An aspartate on one strand of the target, a Tat pathway signal protein from Alphaproteobacteria, gives this site its character by placing a negative charge beside a patch of valine, leucine and isoleucine. The binder is a helical miniprotein of 65 residues.

Target sequence: MICAAALPLFAVGLCLDREPGAPWVRVQTPGQGPVFVDPTSVRAEGDEKIIRLLDTAETPATSDIYIDLSVNCASPRRAMIVRLTEVKSGKTTEVAPANREPADASDPFMAKLIAFVCDGTPLR

Starting binder: MKPFFSFRYQIIKQLVKQYEEMHPLLKYKFKKLKKVVKSPKFTPEEKQKFVNFFFDFIISIIEEQ

A model of the two together, with the target as the first chain:
């Protein structure tokens, strides 16, 4: 846990900014904690592309989560969360197609991810 | 009026649909979370705190499966 050494200078701001290292790239998210993307994880799955994200746990009681995002690059472009994996246990939960909801492509972070997956536009 | 985006909230929406039949109170609690997320009374930071609390809750339910 990043706060294990809980010194006064470390405890205040640094406990919220875990850095998982390569291959993870931080994507800036207003008003929420960091989301990390593995840019090397893009793979085809049927007519769509899958990219893996990491949601880092804020406490040791909860697991980091891999999020598999399925991106359809045809018009209109859309992305959906299709799978979660609890890093701690390895347990994977598939989201059934009937329960999937397209993410709002006008959200700036979703727009960045879609542009990266479909067009190769850098994550910034 | 600031837009609110959260990957955790997107996950919650889908997981509630997936598990509400087995855990009926999820739908009820999620209705309350939706009201918070849509309310102009809360800042994006405050909304994220409610989302994070719900997220830990629903992940713990799934871990027990």
């Amino acid at each position: 846990m990043i706060c294990a050494a809980a010194l006064p200078l470390f405890a205040v701001g640094l406990c919220l900014d875990r850095e998982p290292g390569a291959p993870w790239v931080r994507v800036q998210t207003p008003g929420q904690g960091p989301v990390f993307v593995d840019p090397t994880s893009v793979r085809a799955e049927g007519d769509e592309k899958i990219i893996r994200l990491l949601d880092t746990a804020e406490t040791p009681a909860t697991s980091d989560i891999y999020i598999d995002l399925s991106v359809n690059c045809a018009s209109p472009r859309r992305a959906m969360i299709v799978r979660l994996t609890e890093v701690k246990s390895g347990k994977t939960t598939e989201v059934a197609p009937a329960n999937r909801e397209p993410a709002d492509a006008s959200d700036p972070f979703m727009a960045k991810l879609i542009a990266f997956v479909c067009d190769g536009t850098p994550l910034r | 009026m600031k837009p609110f985006f959260s990957f955790r909230y997107q996950i919650i929406k889908q997981l509630v649909k997936q598990y509400e039949e087995m855990h009926p109170l999820l739908k009820y609690k999620f209705k309350k979370l939706k009201k918070v997320v849509k309310s102009p009374k809360f800042t994006p930071e405050e909304k994220q705190k409610f989302v994070n609390f719900f997220f830990d809750f629903i992940i713990s339910i799934i871990e027990e499966q």

All structures and effects on binding described here come from computation, not from experiment.

That aspartate, target Asp55, pairs with Arg8 on the binder's first helix. From the same helix, Phe7, Ile11 and Leu15 cover hydrophobic surface, while Gln14, Lys17 and Gln18 meet the target stretch from Glu94 to Glu101. The binder's third helix lies against target Thr62, Ile65 and Glu86. Each mutant is compared with its parent, the best design at that point.

## Mutant 1: R8D

R8D in the binder, compared with the parent, produces far looser predicted binding. Binder Arg8 forms salt bridges with target Asp55 and Glu58 and hydrogen bonds to the backbone of target Thr56. An aspartate would bring negative charge to this acidic spot, probably turning attraction into repulsion, although the mutant cannot be placed reliably on the target. The parent stays.

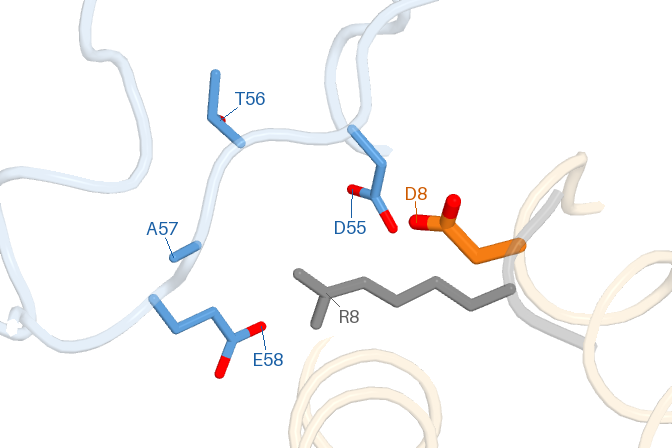
R8D beside target Asp55, Thr56 and Glu58, with the old side chain gray, the new one orange and target residues blue. These views use one predicted model apiece and draw its polar contacts as dashes; some don't hold up in repeat predictions, and the text doesn't count them.

## Mutant 2: F5L

For the F5L variant, the predicted strength of binding persists. Phe5, in a binder loop, rests against target Asp107 and Met110, whereas leucine finds no lasting partner. Elsewhere, binder Ile59 picks up target Ile65. The aromatic ring appears dispensable, but with nothing gained overall, Phe5 is kept.

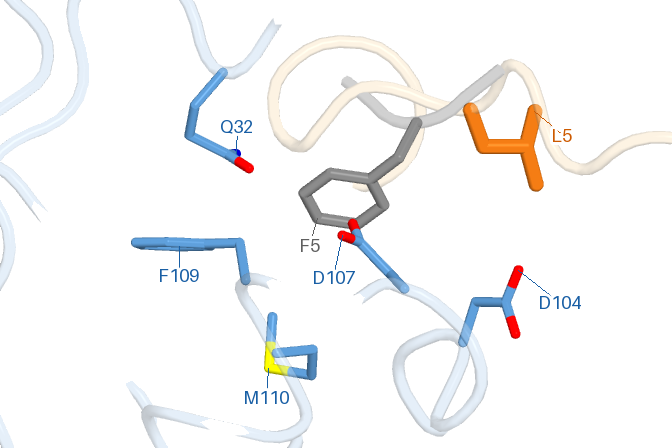
F5L with target Asp107, Phe109 and Met110.

## Mutant 3: S6R

If the binder takes on S6R, its engagement with the target is expected to be preserved. The backbone hydrogen bond from binder Ser6 to target Gln32 gives way to a salt bridge with target Asp104, while binder Phe5 and Ile11 lose some packing. These changes may simply cancel, and the mutation is not adopted.

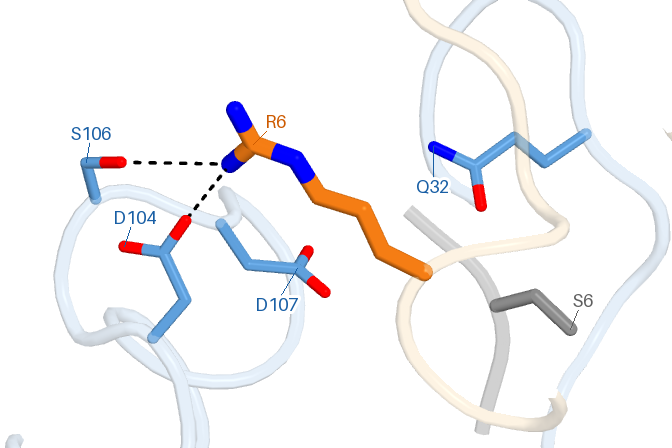
S6R with target Gln32, Asp104 and Asp107.

## Mutant 4: Q14W/K17Y/I62D

The Q14W/K17Y/I62D mutant looks like a large step backward in predicted binding. In the parent, Gln14 hydrogen bonds to the target backbone at Ile81 and Glu101, Lys17 pairs with target Glu101, and the backbone of Ile62 bonds to target Lys91. No dependable arrangement emerges for the mutant. Bulky rings replacing polar contacts are a plausible cause, but the blame cannot be divided here, and all three mutations are dropped.

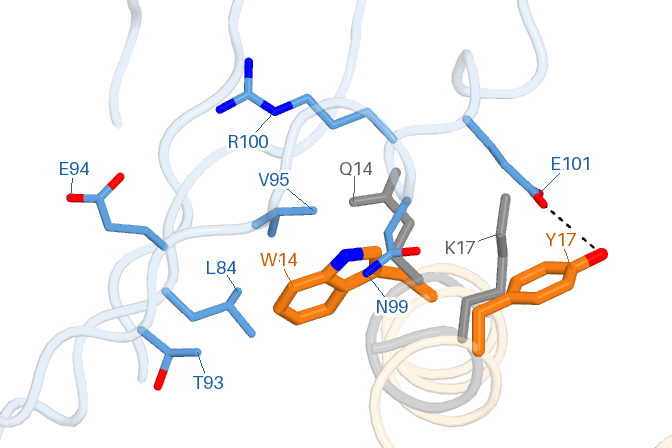
Q14W and K17Y with target Val95, Asn99, Arg100 and Glu101.

## Mutant 5: R8S/I59Q

Compared with the parent, R8S/I59Q produces much looser binding in the model, and the binder's position becomes uncertain. Serine has neither the charge nor the reach that binder Arg8 uses to engage target Asp55 and Glu58. Binder Ile59 has no consistent target contact to lose, so the missing arginine is the likelier cause, though I59Q may contribute. Neither is kept.

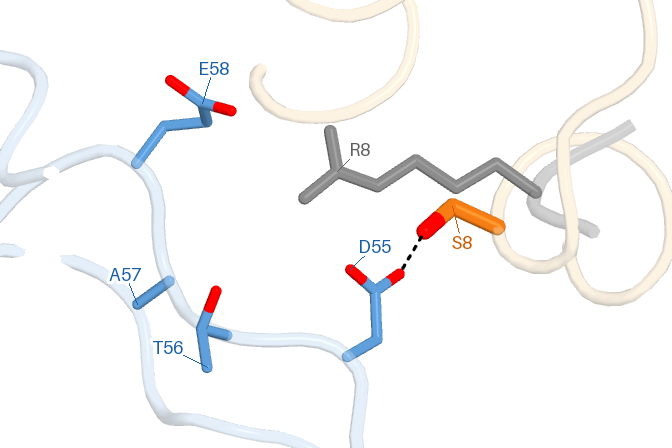
R8S with target Asp55, Thr56 and Glu58.

## Mutant 6: Q14W

For Q14W alone, the computed strength of binding shrinks sharply, leaving no well-defined complex. Besides bonding to the target backbone, binder Gln14 fits against target Val95 and Arg100. Tryptophan is probably too large for that space and cannot reproduce the amide's hydrogen bonding. This mutation could account for the loss in mutant 4, though that does not show K17Y or I62D to be harmless. Gln14 stays.

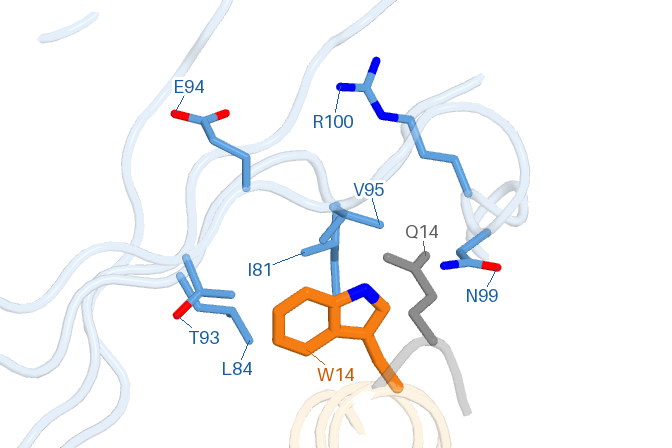
Q14W with target Ile81, Val95 and Arg100.

## Mutant 7: I59L

If the binder takes on I59L, its engagement is predicted to be enhanced. Where isoleucine on the third helix makes no regular contact, leucine reaches target Glu86. Binder Arg8 also shifts, giving up target Thr56 and Glu58 for packing against target Ile65 and bonds to the target backbone at Asp55 and Ser63. Moving the side chain's branch point outward may let the helices seat better. I59L joins the parent.

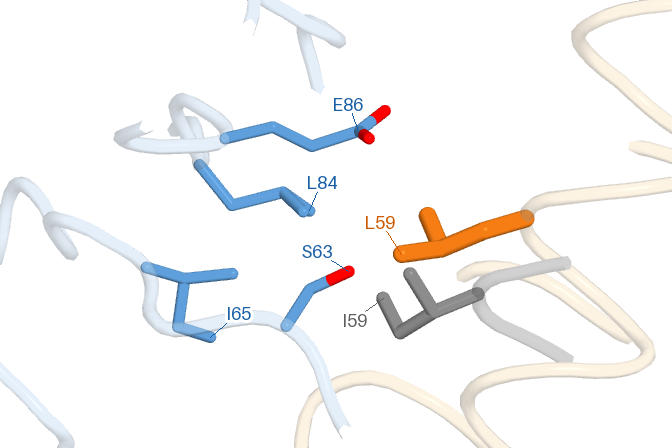
I59L with target Ile65, Leu84 and Glu86.

## Mutant 8: E63S

The E63S mutant looks like a step backward for modelled binding. Binder Glu63 lies against target Lys91 but close to the like charge of target Glu86, and serine replaces that apparent repulsion with a hydrogen bond to Glu86. The local contacts therefore do not readily explain the loss. Farther away, binder Arg8 regains target Glu58 but loses the contacts acquired with I59L, which may matter. The parent is unchanged.

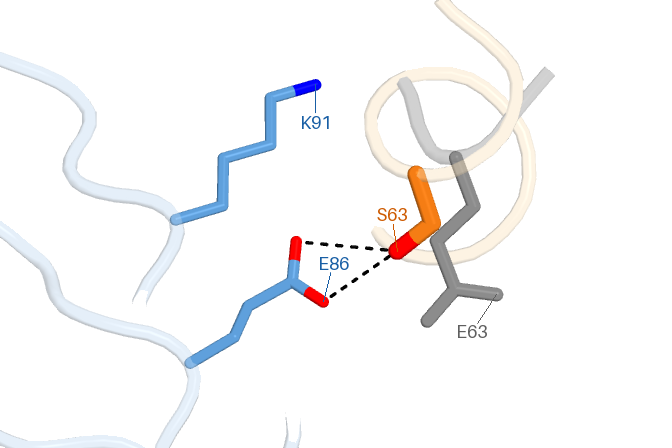
E63S with target Glu86 and Lys91, the old binder laid onto the new pose.

## Mutant 9: F55Y/S60L

F55Y/S60L produces tighter predicted binding than the parent. Binder Phe55 leans on target Ile65, whereas tyrosine, with its added hydroxyl, hydrogen bonds to target Asp55. Binder Leu60 only grazes target Ala61, where serine had no stable contact, and binder Arg8 recovers target Thr56 and Glu58 while loosening its contact with Asp55. The tyrosine bond is an appealing explanation, but neither mutation is tested alone. Both carry forward.

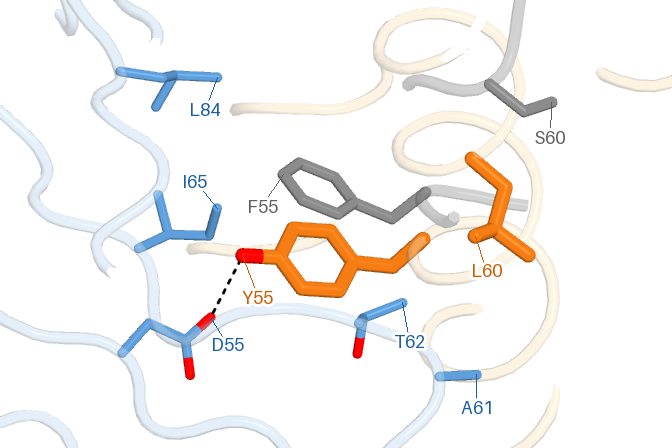
F55Y/S60L with target Asp55, Ala61 and Ile65.

## Mutant 10: F5D/E45Y

For the F5D/E45Y variant, predicted binding strength falls steeply. Binder Phe5 surrenders its packing with target Asp107 and Met110, and the new aspartate sits near target Asp104. Binder Gln10 also loses contacts, while binder position 45 stays off the interface with either residue. Since leucine is tolerated at position 5, charge repulsion is a better suspect than loss of the ring, though E45Y cannot be cleared. Both are discarded.

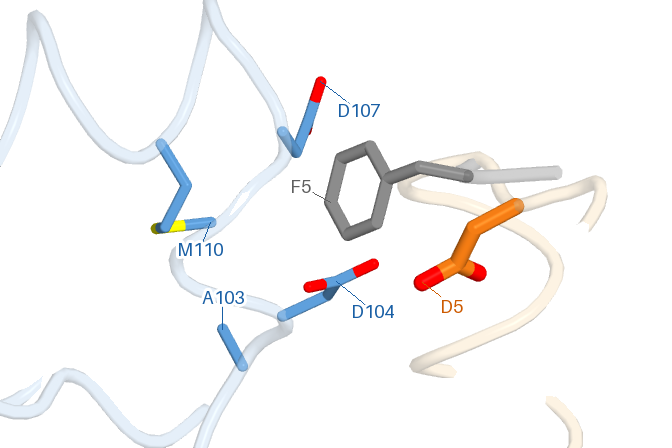
F5D with target Asp104, Asp107 and Met110.

## Mutant 11: Q10E

With Q10E, the binder's engagement is expected to be severely impaired. Binder Gln10 touches target Ile81 and Ala103 and hydrogen bonds to the backbone of target Glu101. Glutamate has nearly the same shape, but lacks the amide's donor group and brings a negative charge close to Glu101. That mismatch probably also unsettles binder Ile11 and Gln14, which lose contacts with target Ile81. The parent keeps Gln10.

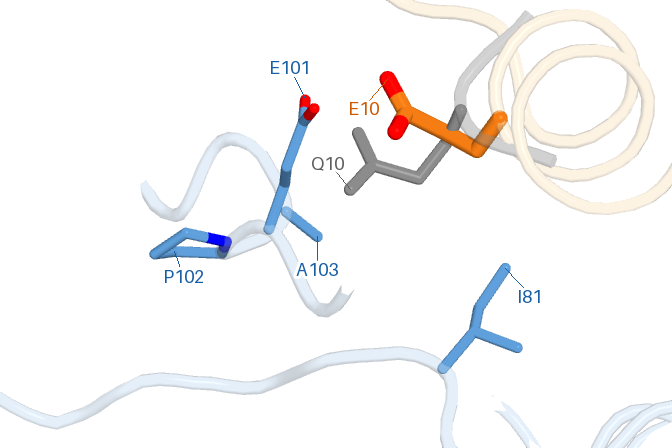
Q10E with target Ile81, Glu101 and Ala103.

## Mutant 12: S6T

Honestly, the S6T mutant looks like a wash in the predictions. Binder Ser6 now only brushes target Gln32, and threonine, with its extra methyl group, settles against it. This small contact seems to add little, so serine remains.

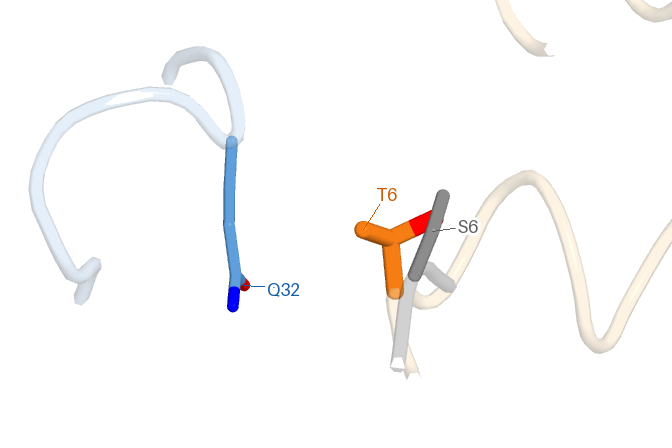
S6T with target Gln32.

## Mutant 13: Y55K

Against the parent, Y55K produces looser computed binding. The hydrogen bond from binder Tyr55 to target Asp55 becomes a salt bridge, and the lysine also bonds to the backbone of target Thr56. That looks favorable locally, but contacts shift along the first helix, where binder Gln10 and Ile11 lose target Ile81. An aromatic ring may support the overall fit better than a flexible chain does. Tyr55 is retained.

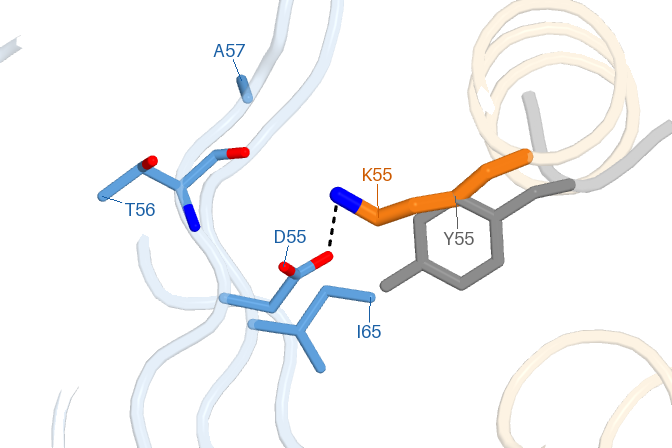
Y55K with target Asp55, Thr56 and Ile65.

## Mutant 14: Q18E

For the Q18E variant, the predicted strength of binding grows. Like the glutamine, binder Glu18 hydrogen bonds to target Asn99 and the backbone of target Ala96. It loses the bond to the target backbone at Glu94 but adds packing against target Thr93. An acid may suit this spot because its partners can donate hydrogen bonds. New contacts from binder Phe5 to target Ser106 and Pro108, and from binder Phe7 to target Ile67, could also help. Q18E enters the parent.

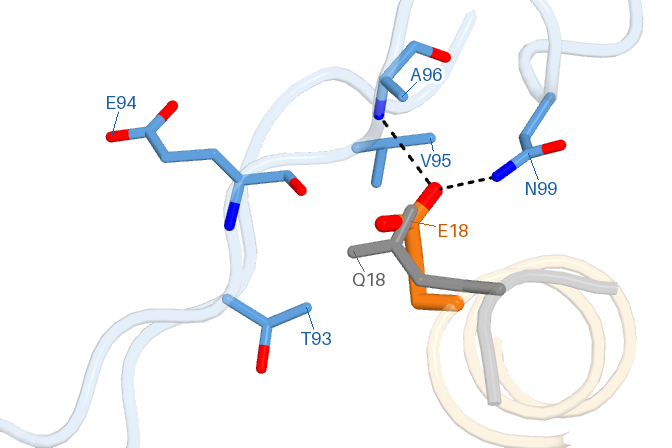
Q18E with target Thr93, Val95, Ala96 and Asn99.

## Mutant 15: E18F

If the binder takes on E18F, its modelled engagement is greatly impaired. The ring lies against target Lys91 and Thr93, but cannot make the glutamate's hydrogen bonds to target Ala96 and Asn99. Binder Phe7 also loses target Val35. Glutamine and glutamate both make those bonds, which suggests that the position needs an acceptor more than hydrophobic bulk. Glu18 stays.

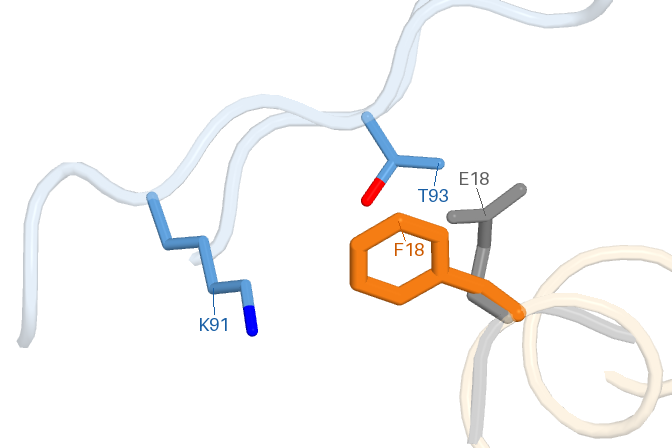
E18F with target Lys91 and Thr93, the old binder laid onto the new pose.

## Mutant 16: I11L/K17N

The I11L/K17N mutant looks like a major setback for predicted binding. Binder Leu11 keeps target Ile67 but trades Leu84 for Ile81. Binder Asn17 still touches target Asn99 but loses the lysine's salt bridge to target Glu101, and binder Arg8 sheds contacts with target Pro34, Asp55 and Thr56. Altered hydrophobic fit, lost charge or both could be responsible. Neither mutation is adopted.

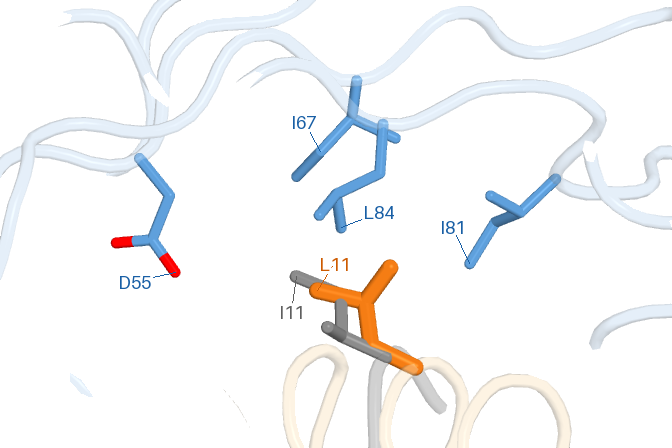
I11L with target Ile67, Ile81 and Leu84.

## Mutant 17: R8N/I62V/E63S

Compared with the parent, R8N/I62V/E63S produces far looser predicted binding, with no trustworthy placement on the target. Asparagine cannot replace the salt bridges from binder Arg8 to target Asp55 and Glu58. Binder Ile62 bonds to target Lys91 through its backbone, which valine could in principle do too, and E63S alone was unfavorable in an earlier parent. Arginine loss fits the other results at position 8, but is not isolated here. The parent stands.

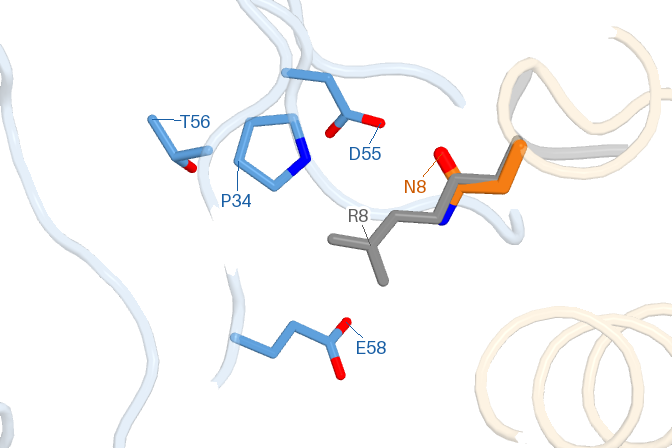
R8N with target Pro34, Asp55, Thr56 and Glu58.

## Mutant 18: Q10K/D56E/E63S

For the Q10K/D56E/E63S variant, computed binding strength grows. Binder Gln10 only skims the target in this parent, whereas Lys10 forms a salt bridge with target Asp107 and lies against target Met110. Binder Asp56 rests on target Thr62, and the longer Glu56 hydrogen bonds to target Thr59. Binder Ser63 removes a like charge near target Glu86 but makes little contact. The earlier loss with E63S hints that the other mutations supply the gain, though their shares are unknown. All three are kept.

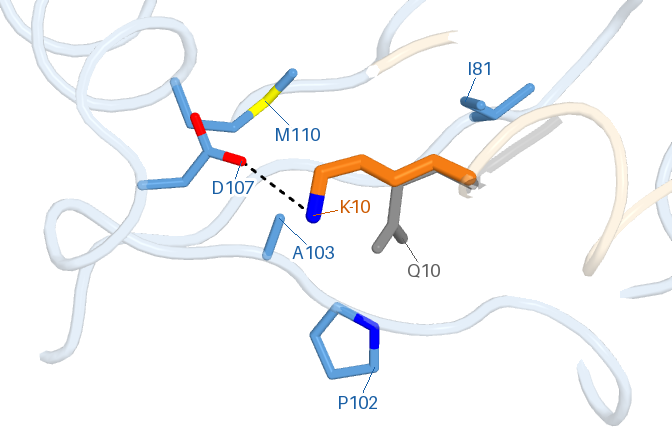
Q10K with target Ala103, Asp107 and Met110.

## What the target favors

The best design carries Q10K/Q18E/F55Y/D56E/I59L/S60L/E63S. It is predicted to bind far better than the starting binder, and its interface is modelled with confidence.

Final binder: MKPFFSFRYKIIKQLVKEYEEMHPLLKYKFKKLKKVVKSPKFTPEEKQKFVNFFYEFILLIISEQ

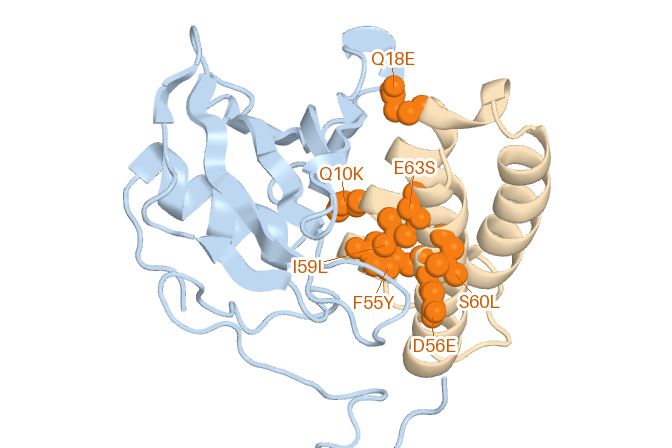
The whole final complex, with the target pale blue, the binder pale orange and side chains that differ from the start as orange spheres.

The predictions favor a first helix with arginine at binder position 8, facing target Asp55 and Glu58; every mutant lacking it fares far worse. Around it, binder Phe7, Ile11 and Leu15 cover a hydrophobic patch that includes target Val35, Leu53, Ile67 and Leu84, although none is mutated alone. Along the target stretch from Thr93 to Glu101, the preference is for hydrogen-bonding side chains, with glutamine at binder position 14 and glutamate at 18. Binder lysines at 10, 13 and 17 complement the largely acidic target loop from Asn99 to Asp107, though their separate contributions are untested.

On the third helix, the models favor leucine over isoleucine at 59 and tyrosine over lysine at 55. Binder Glu56, Leu60 and Ser63 are supported only in combination. Binder position 6 tolerates both substitutions tried, and position 5 accepts leucine. The predictions argue against acids at binder positions 8 and 10, and probably 5, where they face the target's own negative charges, and against bulky aromatic rings in place of the hydrogen-bonding side chains at 14 and 18.